Let's start with the surface that the binder covers. Most of it is helical, and a greasy patch of valine, isoleucine, leucine, alanine and methionine side chains runs through it. Around that patch sit polar groups and several arginines, so the surface offers both something to bury and positive charge to respect. It belongs to a DUF1858 domain-containing protein from Paenibacillus, and the sequence shown may be one domain of a longer protein.

The binder is an antibody Fv, one heavy and one light variable domain. Nothing here comes from a binding experiment: the structures and the effects of every substitution are computed.

Target: MNKTLDLTKTVFDLCATDPEIIRIMQSLGFEQIANPVLLNTAGRIMTIPRGAKARGIDMDVIMDTFEREGYHVIGKEGNRNE

Starting design: VH: QVQLQESGPGLVKPSETLSLTCTVSGGSISDSDYSLGWIRQPPGKGLEWIGSIYSGGEALYNPSLKSRVTISVDTSKNQFSLKMNSMTAADTAVYYCARARLEFGARDGFIFLDWIEYWGQGTLVTVSS VL: QSALTQPPSVSGAPGQRVAISCTGSSALLSRYNGVHWYQQLPRTAPKLLIYGNSNRPSGVPDRFSGSQSGTSASLVITGLQPEDEADYFCQSLDYDHARTVFGTGTKVTVL

A model of the two together, with the target as the first chain:
């Protein structure tokens, strides 16, 4: 198993390399991630931590979900400081 | 009290490269709640977005300019820069640096808004032989 | 299709109401976009006036208001003052092309 989720990458980059990420993010409530117009625009700037903050979702929930799907999550310190 | 100040040449010859630098004071350019951008305004005309750079290093550029524009960040100097190759007379304009507030839509978390909170004073760049 | 169209000019007497439209394609003016407005006084840099369709930053008088409906956004100035004489620009994101687009600009003249 060599699935890696790098939280420092944009949603666009993650989904372009691994389309299964779209399904998992939809299950977490990010329904518009499957919209190719929004993925090609906002997705080029968006990161998973930014989306989690905007939705009020604990990053631990997101990381646990991806780990259950077989992902090794890296970059959790991210580029975000509040 | 965030302030932005453009610096660079006021005169550039045709076919040469423009290099402008924006120095930010009163705030960090590494703040992920903001994006950094360049906008230009030809004399007597409207505003044209050149490009923006985001805290993760991703840049978005105006497609009409993308082939000759690079925006970069120097966090050690609290500066960001514009490089524009192959300048022509049509590129004569006032160039503004900008710092835009970046917020994402709470309901979807995927839609974003950015709006310019801070503008530099602007610097006139004339392209003339 | 990357234009936000504004009237070139509008005018009013002090105390009157003026409105500035900003129209564009559904890619520019949709439920996913916010429209932002900037005021540019003569020979100065623009400054933020309205963001996200209708929000006023601190320091902007409440006689400035914004709204968005369908393929149109509007900036309204009530109680027009001489200092409101300026150029006004709307701005939105073109989601089809991942780019920021400014409107064509409107000169407000106070009579």

Residues are numbered sequentially along each chain shown, not by an antibody scheme.

In the starting model, the third heavy-chain loop, CDR-H3, does most of the covering. Heavy Phe110 sits in the greasy patch, against the target's Val11, Ile33, Leu38, Leu39 and Met46, among others. Heavy Phe104 lies on the target's Met46 and Arg50. The second loop, CDR-H2, reaches the target's Ile45 and Arg44, and the light chain adds contacts around the target's Gln32, Leu38 and Thr41.

Each variant is built on the best design so far. As each substitution comes up, make your own guess before the result.

### Heavy Tyr54Asp

We begin in CDR-H2. Heavy Tyr54 rests its ring on the target's Ile45, and the substitution is Tyr54Asp.

In the Tyr54Asp variant, the interaction with the target is predicted to be weakened, so heavy Tyr54 stays. The model does not place the new aspartate with any confidence. A likely reason is that a small, charged side chain has little to offer a greasy isoleucine.

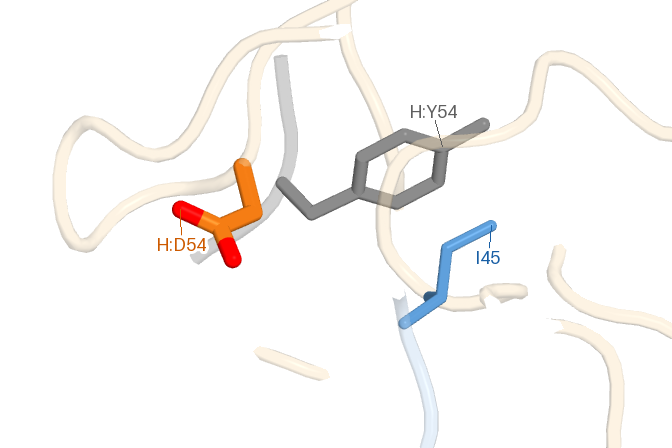
Heavy Tyr54Asp beside the target's Ile45, with the old side chain in gray, the new one in orange and the target in blue. Only one of the repeated predictions is pictured each time, with dashes for its possible hydrogen bonds; a bond that most other predictions lack is treated as absent in the text.

### Heavy Phe110Lys

Now the middle of CDR-H3. Heavy Phe110 touches the target's Val11, Gln32, Ile33, Leu38, Leu39, Gly43 and Met46. The substitution is Phe110Lys.

Relative to the best design so far, Phe110Lys is predicted to be detrimental to binding the target, and it is not kept. No reliable position emerges for the lysine. The surroundings are mostly nonpolar, so a charged side chain probably pays a price for being buried there.

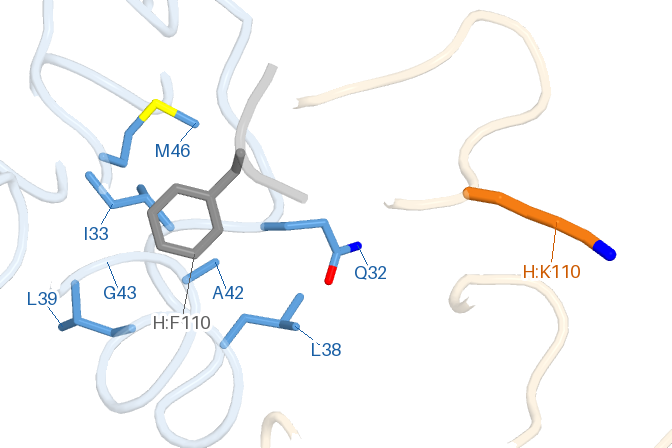
Heavy Phe110Lys among the target's Gln32, Ile33, Leu38, Leu39, Ala42, Gly43 and Met46.

### Heavy Phe104Trp

Heavy Phe104, also in CDR-H3, packs against the target's Met46 and Arg50. Phe104Trp keeps an aromatic ring but makes it larger.

Predicted affinity for the target decreases with Phe104Trp, compared with the best design so far, and heavy Phe104 remains. The tryptophan's placement is uncertain, so the contacts explain little. Perhaps the extra bulk is hard to fit.

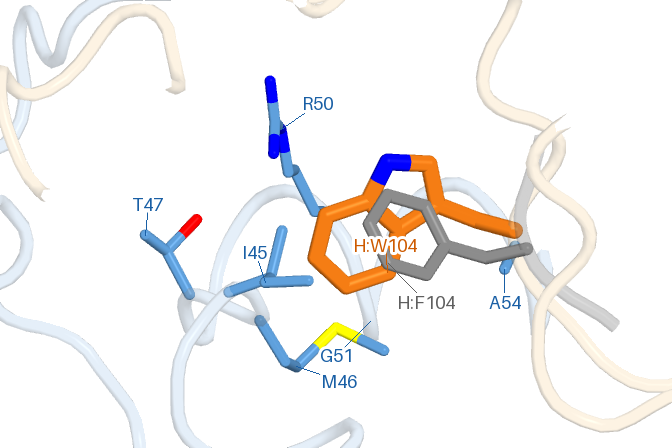
Heavy Phe104Trp near the target's Ile45, Met46, Thr47, Arg50, Gly51 and Ala54.

### Heavy Gly109Pro with light Ser30Gly

This variant has two substitutions. Heavy Gly109, in CDR-H3, only grazes the target's Phe30, Met46, Gly51, Ala54 and Arg55. It becomes proline. Light Ser30, in the first light-chain loop, has no steady contact with the target. It becomes glycine.

In the Gly109Pro and Ser30Gly variant, the interaction with the target is predicted to be strengthened. Both substitutions are carried forward.

Heavy Pro109 now packs on the target's Phe30, Gly51, Ala54 and Arg55, while light Gly30 still has no steady contact. Elsewhere there is some trading. Heavy Phe110 gains the target's Phe30 but loses Leu39, heavy Ile111 lets go of the target's Leu38, and heavy Arg107 loses its backbone hydrogen bond to the target's Arg55. Proline's added nonpolar surface is a plausible source of the gain, but this variant alone cannot separate the two substitutions.

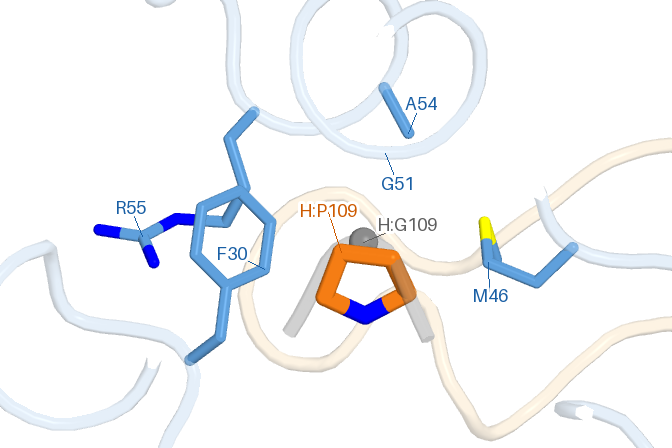
Heavy Gly109Pro with the target's Phe30, Met46, Gly51, Ala54 and Arg55.

### Heavy Asp108Pro

One position earlier, heavy Asp108 packs against the target's Gln32. The substitution is Asp108Pro, which would put two prolines side by side.

Relative to the best design so far, Asp108Pro is predicted to be strongly detrimental to binding the target, and the aspartate stays. The new proline has no dependable placement. It removes a polar, charged group facing a polar glutamine and also stiffens the backbone; either could contribute.

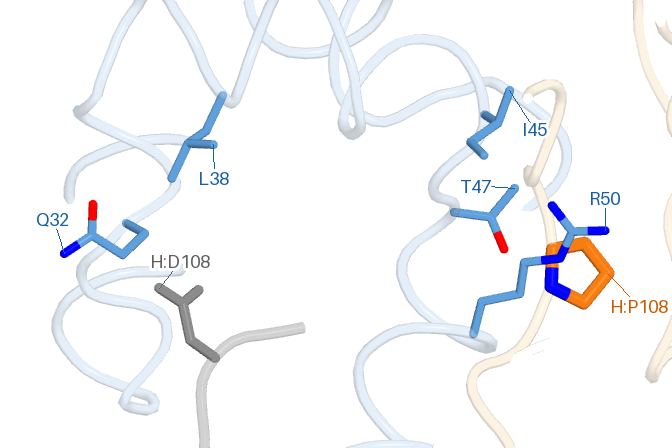
Heavy Asp108Pro near the target's Gln32, Leu38, Ile45, Thr47 and Arg50.

### Heavy Glu58Thr

Back to CDR-H2. In the best design so far, heavy Glu58 packs on the target's Thr10 and lies close to the target's Asp13, which carries the same negative charge. The substitution is Glu58Thr.

Predicted affinity for the target increases with Glu58Thr, compared with the best design so far, and the threonine is carried forward.

Heavy Thr58 makes only light contact with the target's Thr10, Arg44 and Ile45. Heavy Ile111 regains the target's Leu38, while heavy Ser55 loses its hydrogen bond to the target's Arg50. The gain may come less from new contact than from removing one negative charge that sits near another.

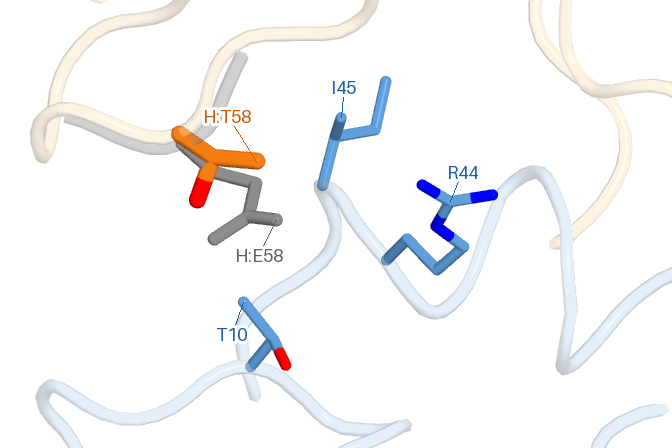
Heavy Glu58Thr with the target's Thr10, Arg44 and Ile45.

### Heavy Arg107Gly

Heavy Arg107 is in CDR-H3, where it now just brushes the target's Arg55. Arg107Gly takes away the whole side chain.

In the Arg107Gly variant, the interaction with the target is predicted to be weakened, so the arginine is retained. Heavy Gly107 brushes the target's Arg55 much as before. Heavy Thr58 gains packing on the target's Arg44, and heavy Pro109 loses the target's Ala54. These small shifts do not clearly explain the result.

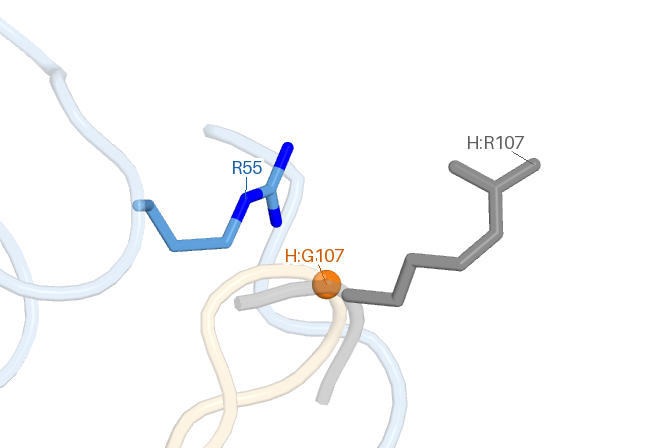
Heavy Arg107Gly beside the target's Arg55.

### Heavy Pro109Ser

Here we return to a position that has already changed. Heavy Pro109 packs on the target's Phe30, Gly51, Ala54 and Arg55, and the substitution is Pro109Ser. Light Gly30 is left alone.

Relative to the best design so far, Pro109Ser is predicted to be detrimental to binding the target, and the proline stays. Of the four packing contacts, the serine keeps only the one with the target's Arg55. Serine is smaller and more polar, so it probably covers this mostly nonpolar spot less well. With the light chain unchanged, the result also supports a useful role for proline itself.

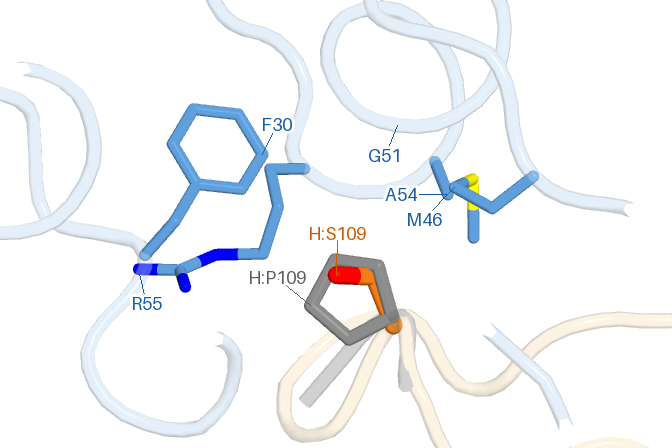
Heavy Pro109Ser with the target's Phe30, Met46, Gly51, Ala54 and Arg55.

### Heavy Phe104Val

Heavy Phe104 now packs on the target's Ile45 as well as Met46 and Arg50. Phe104Val keeps the side chain nonpolar but makes it much smaller and removes the ring.

Predicted affinity for the target decreases sharply with Phe104Val, compared with the best design so far, and the phenylalanine is kept. The valine loses all three packing contacts and only skims the target's Ala54. Heavy Pro109 loses its own hold on that alanine. Valine is probably too small to fill the space.

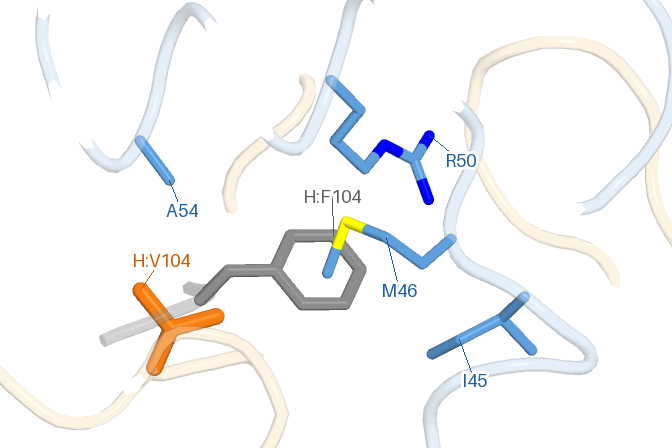
Heavy Phe104Val near the target's Ile45, Met46, Arg50 and Ala54.

### Heavy Leu102Asn

At the start of CDR-H3, heavy Leu102 packs on the target's Ile45. Leu102Asn swaps a greasy side chain for a polar one of similar size.

In the Leu102Asn variant, the interaction with the target is predicted to be preserved, roughly level with the best design so far. With no clear gain, the leucine stays in place.

Heavy Asn102 gives up the target's Ile45 and forms a hydrogen bond to the target's Arg50. Heavy Pro109 loses the target's Ala54, and heavy Phe110 loses Val11 and Gly43. The new hydrogen bond may roughly pay for the lost packing.

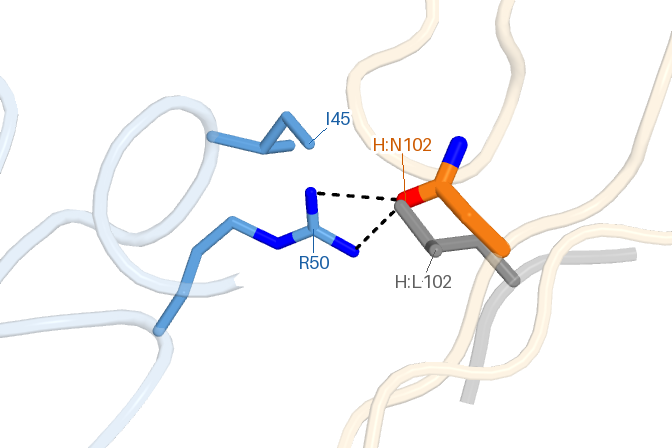
Heavy Leu102Asn with the target's Ile45 and Arg50.

### Heavy Phe104Lys

Heavy Phe104 comes up again, still packed on the target's Ile45, Met46 and Arg50. This time the substitution is Phe104Lys.

Relative to the best design so far, Phe104Lys is predicted to be strongly detrimental to binding the target, and it is dropped. The model gives no trustworthy position for the lysine. Its positive charge is likely a poor match for a site that contains the target's Arg50 and two nonpolar side chains.

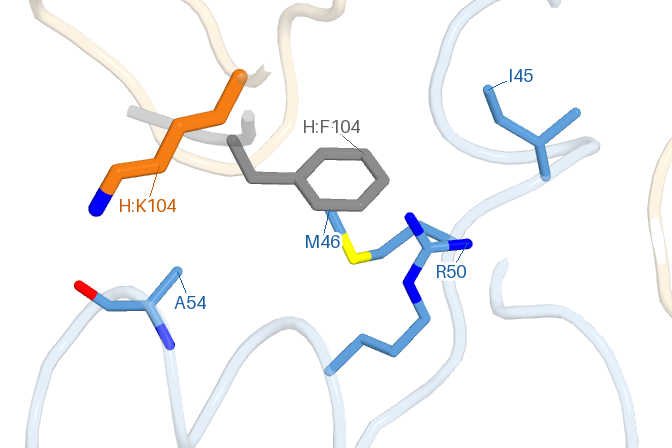
Heavy Phe104Lys near the target's Ile45, Met46, Arg50 and Ala54.

### Heavy Tyr54Leu with heavy Leu60Gln

Two CDR-H2 substitutions arrive together. Heavy Tyr54, on the target's Ile45, becomes leucine. Heavy Leu60, which only grazes the target's Arg44, becomes glutamine.

Predicted affinity for the target falls sharply with Tyr54Leu and Leu60Gln, compared with the best design so far, and neither is kept.

Heavy Leu54 now merely skims the target's Ile45, and heavy Gln60 lightly meets the target's Asn40 and Thr41. Heavy Thr58 gains the target's Arg44, but CDR-H3 loses contacts with the target's Leu38, Ala42 and Ala54. Weaker packing is a likely cause, though we cannot say which substitution matters more.

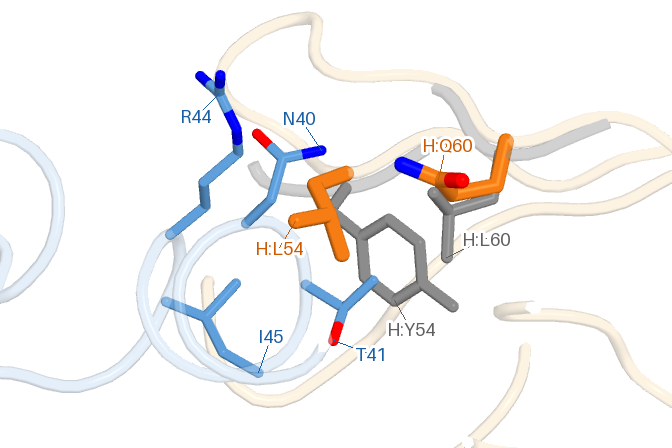
Heavy Tyr54Leu and Leu60Gln with the target's Asn40, Thr41, Arg44 and Ile45.

### Heavy Leu60Phe

Heavy Leu60 is alone this time, still grazing the target's Arg44. The substitution is Leu60Phe, a larger and aromatic side chain.

In the Leu60Phe variant, the interaction with the target is predicted to be greatly strengthened, and the phenylalanine is carried forward.

Heavy Phe60 packs on the target's Thr41, Arg44 and Ile45. Heavy Thr58 also gains packing on the target's Arg44, and heavy Pro109 gains Met46. The larger ring probably covers surface that leucine leaves open.

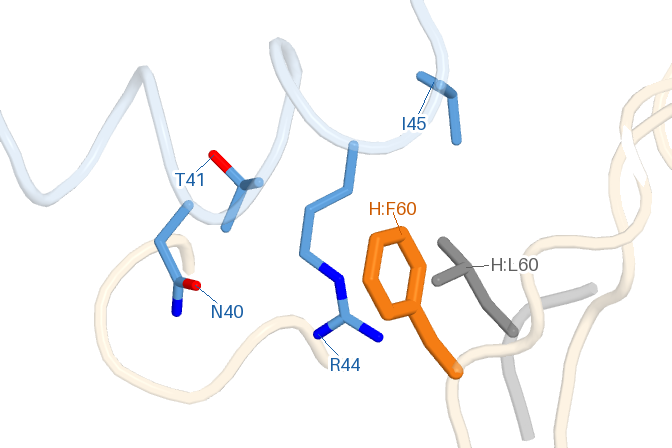
Heavy Leu60Phe with the target's Asn40, Thr41, Arg44 and Ile45.

### Heavy Ile111His

Next to the central phenylalanine, heavy Ile111 packs on the target's Leu38. Ile111His brings in a more polar ring.

Relative to the best design so far, Ile111His is predicted to be beneficial for binding the target, and the histidine is carried forward.

Heavy His111 turns up against the target's Gln32 instead of Leu38. Heavy Phe110 regains the target's Leu39 but loses Phe30, and heavy Phe60 loses Ile45. Histidine may simply suit a polar glutamine better than isoleucine does, although contacts are both won and lost.

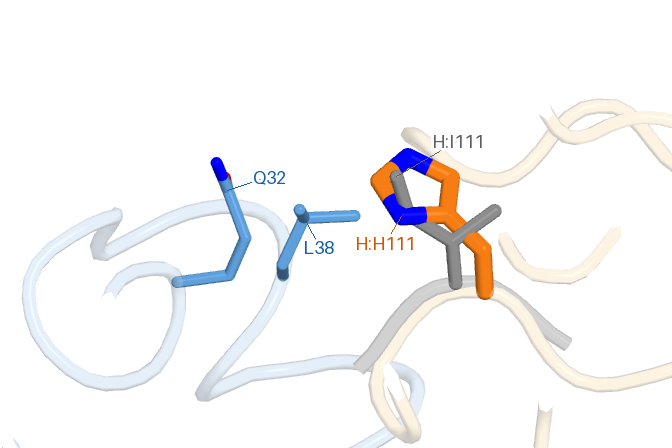
Heavy Ile111His with the target's Gln32 and Leu38.

### Heavy Tyr54Trp with heavy Asp108Leu

Another pair. Heavy Tyr54, packed on the target's Ile45, becomes tryptophan. Heavy Asp108, packed on the target's Gln32, becomes leucine.

Predicted affinity for the target drops sharply with Tyr54Trp and Asp108Leu, compared with the best design so far, and both are set aside.

Heavy Trp54 still packs on the target's Ile45. Heavy Leu108 hardly meets the target's Gln32, and heavy Pro109 loses Phe30, Met46 and Gly51. Leucine cannot replace aspartate's polar character beside glutamine, which may contribute, but the pair does not tell us how the blame divides.

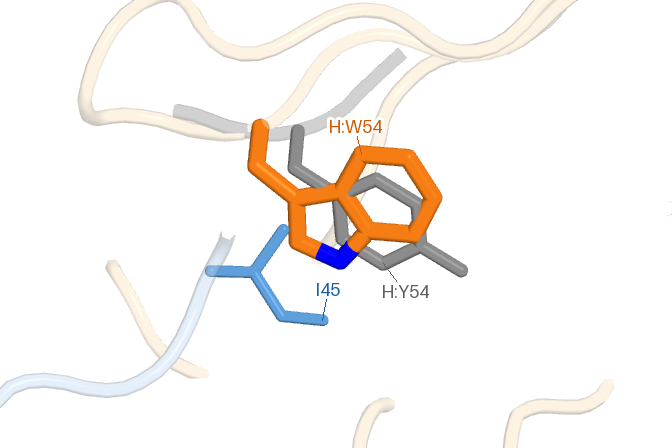
Heavy Tyr54Trp, from the variant that also carries Asp108Leu, beside the target's Ile45.

### Heavy Phe104Ile

Heavy Phe104 still packs on the target's Ile45, Met46 and Arg50. Phe104Ile keeps a sizeable nonpolar side chain but gives up the ring.

In the Phe104Ile variant, the interaction with the target is predicted to be weakened, and the phenylalanine stays. Heavy Ile104 keeps the target's Met46 and Arg50 and adds Ala54, but loses Ile45, while heavy Pro109 loses Ala54. Greasiness alone seems insufficient here; the size and aromatic character of phenylalanine probably matter too.

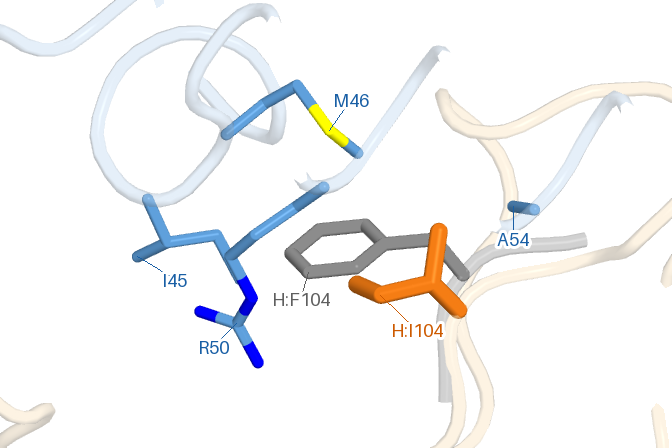
Heavy Phe104Ile with the target's Ile45, Met46, Arg50 and Ala54.

### Where the design ends up

The overall best is the design that gained Ile111His. It carries heavy Glu58Thr, Leu60Phe, Gly109Pro and Ile111His, plus light Ser30Gly, and its predicted binding is far better than that of the starting design.

Final design: VH: QVQLQESGPGLVKPSETLSLTCTVSGGSISDSDYSLGWIRQPPGKGLEWIGSIYSGGTAFYNPSLKSRVTISVDTSKNQFSLKMNSMTAADTAVYYCARARLEFGARDPFHFLDWIEYWGQGTLVTVSS VL: QSALTQPPSVSGAPGQRVAISCTGSSALLGRYNGVHWYQQLPRTAPKLLIYGNSNRPSGVPDRFSGSQSGTSASLVITGLQPEDEADYFCQSLDYDHARTVFGTGTKVTVL

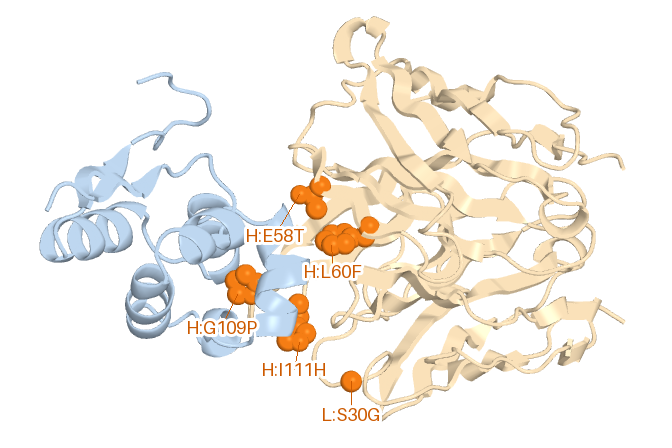
The whole final complex, with the target in pale blue, the binder in pale orange and the side chains that differ from the start as orange spheres.

### What this target wants from a binder

The predictions favor a greasy, aromatic center in CDR-H3. Heavy Phe110 fills the nonpolar patch, and lysine there is unfavorable. Heavy Phe104 is the most thoroughly tested position: tryptophan, valine, isoleucine and lysine are all predicted to be worse, so phenylalanine is the side chain to keep.

Beside that center, proline at heavy 109 is favored over serine for covering the target's Phe30, Gly51 and Ala54. Its advantage over glycine is likely but less certain, because light Ser30Gly came with it. Histidine at heavy 111 is favored over isoleucine, facing the target's Gln32. Aspartate at heavy 108 looks worth keeping: proline is much worse, and leucine fails in a pair.

In CDR-H2, a large aromatic side chain at heavy 60 is favored over leucine, covering the target's Thr41. At heavy 58, threonine is favored over glutamate, and in the final model its side chain hydrogen-bonds to the backbone of the target's Arg44. Heavy Tyr54 should stay on the target's Ile45; aspartate is worse there, while leucine and tryptophan were seen only in pairs.

Heavy 102 is more forgiving, since leucine and asparagine come out about even. Heavy Arg107 is best left alone, though its contacts do not say why.

What to avoid follows from this: charge buried in the greasy patch, negative charge near the target's Asp13, and small side chains where a ring is needed.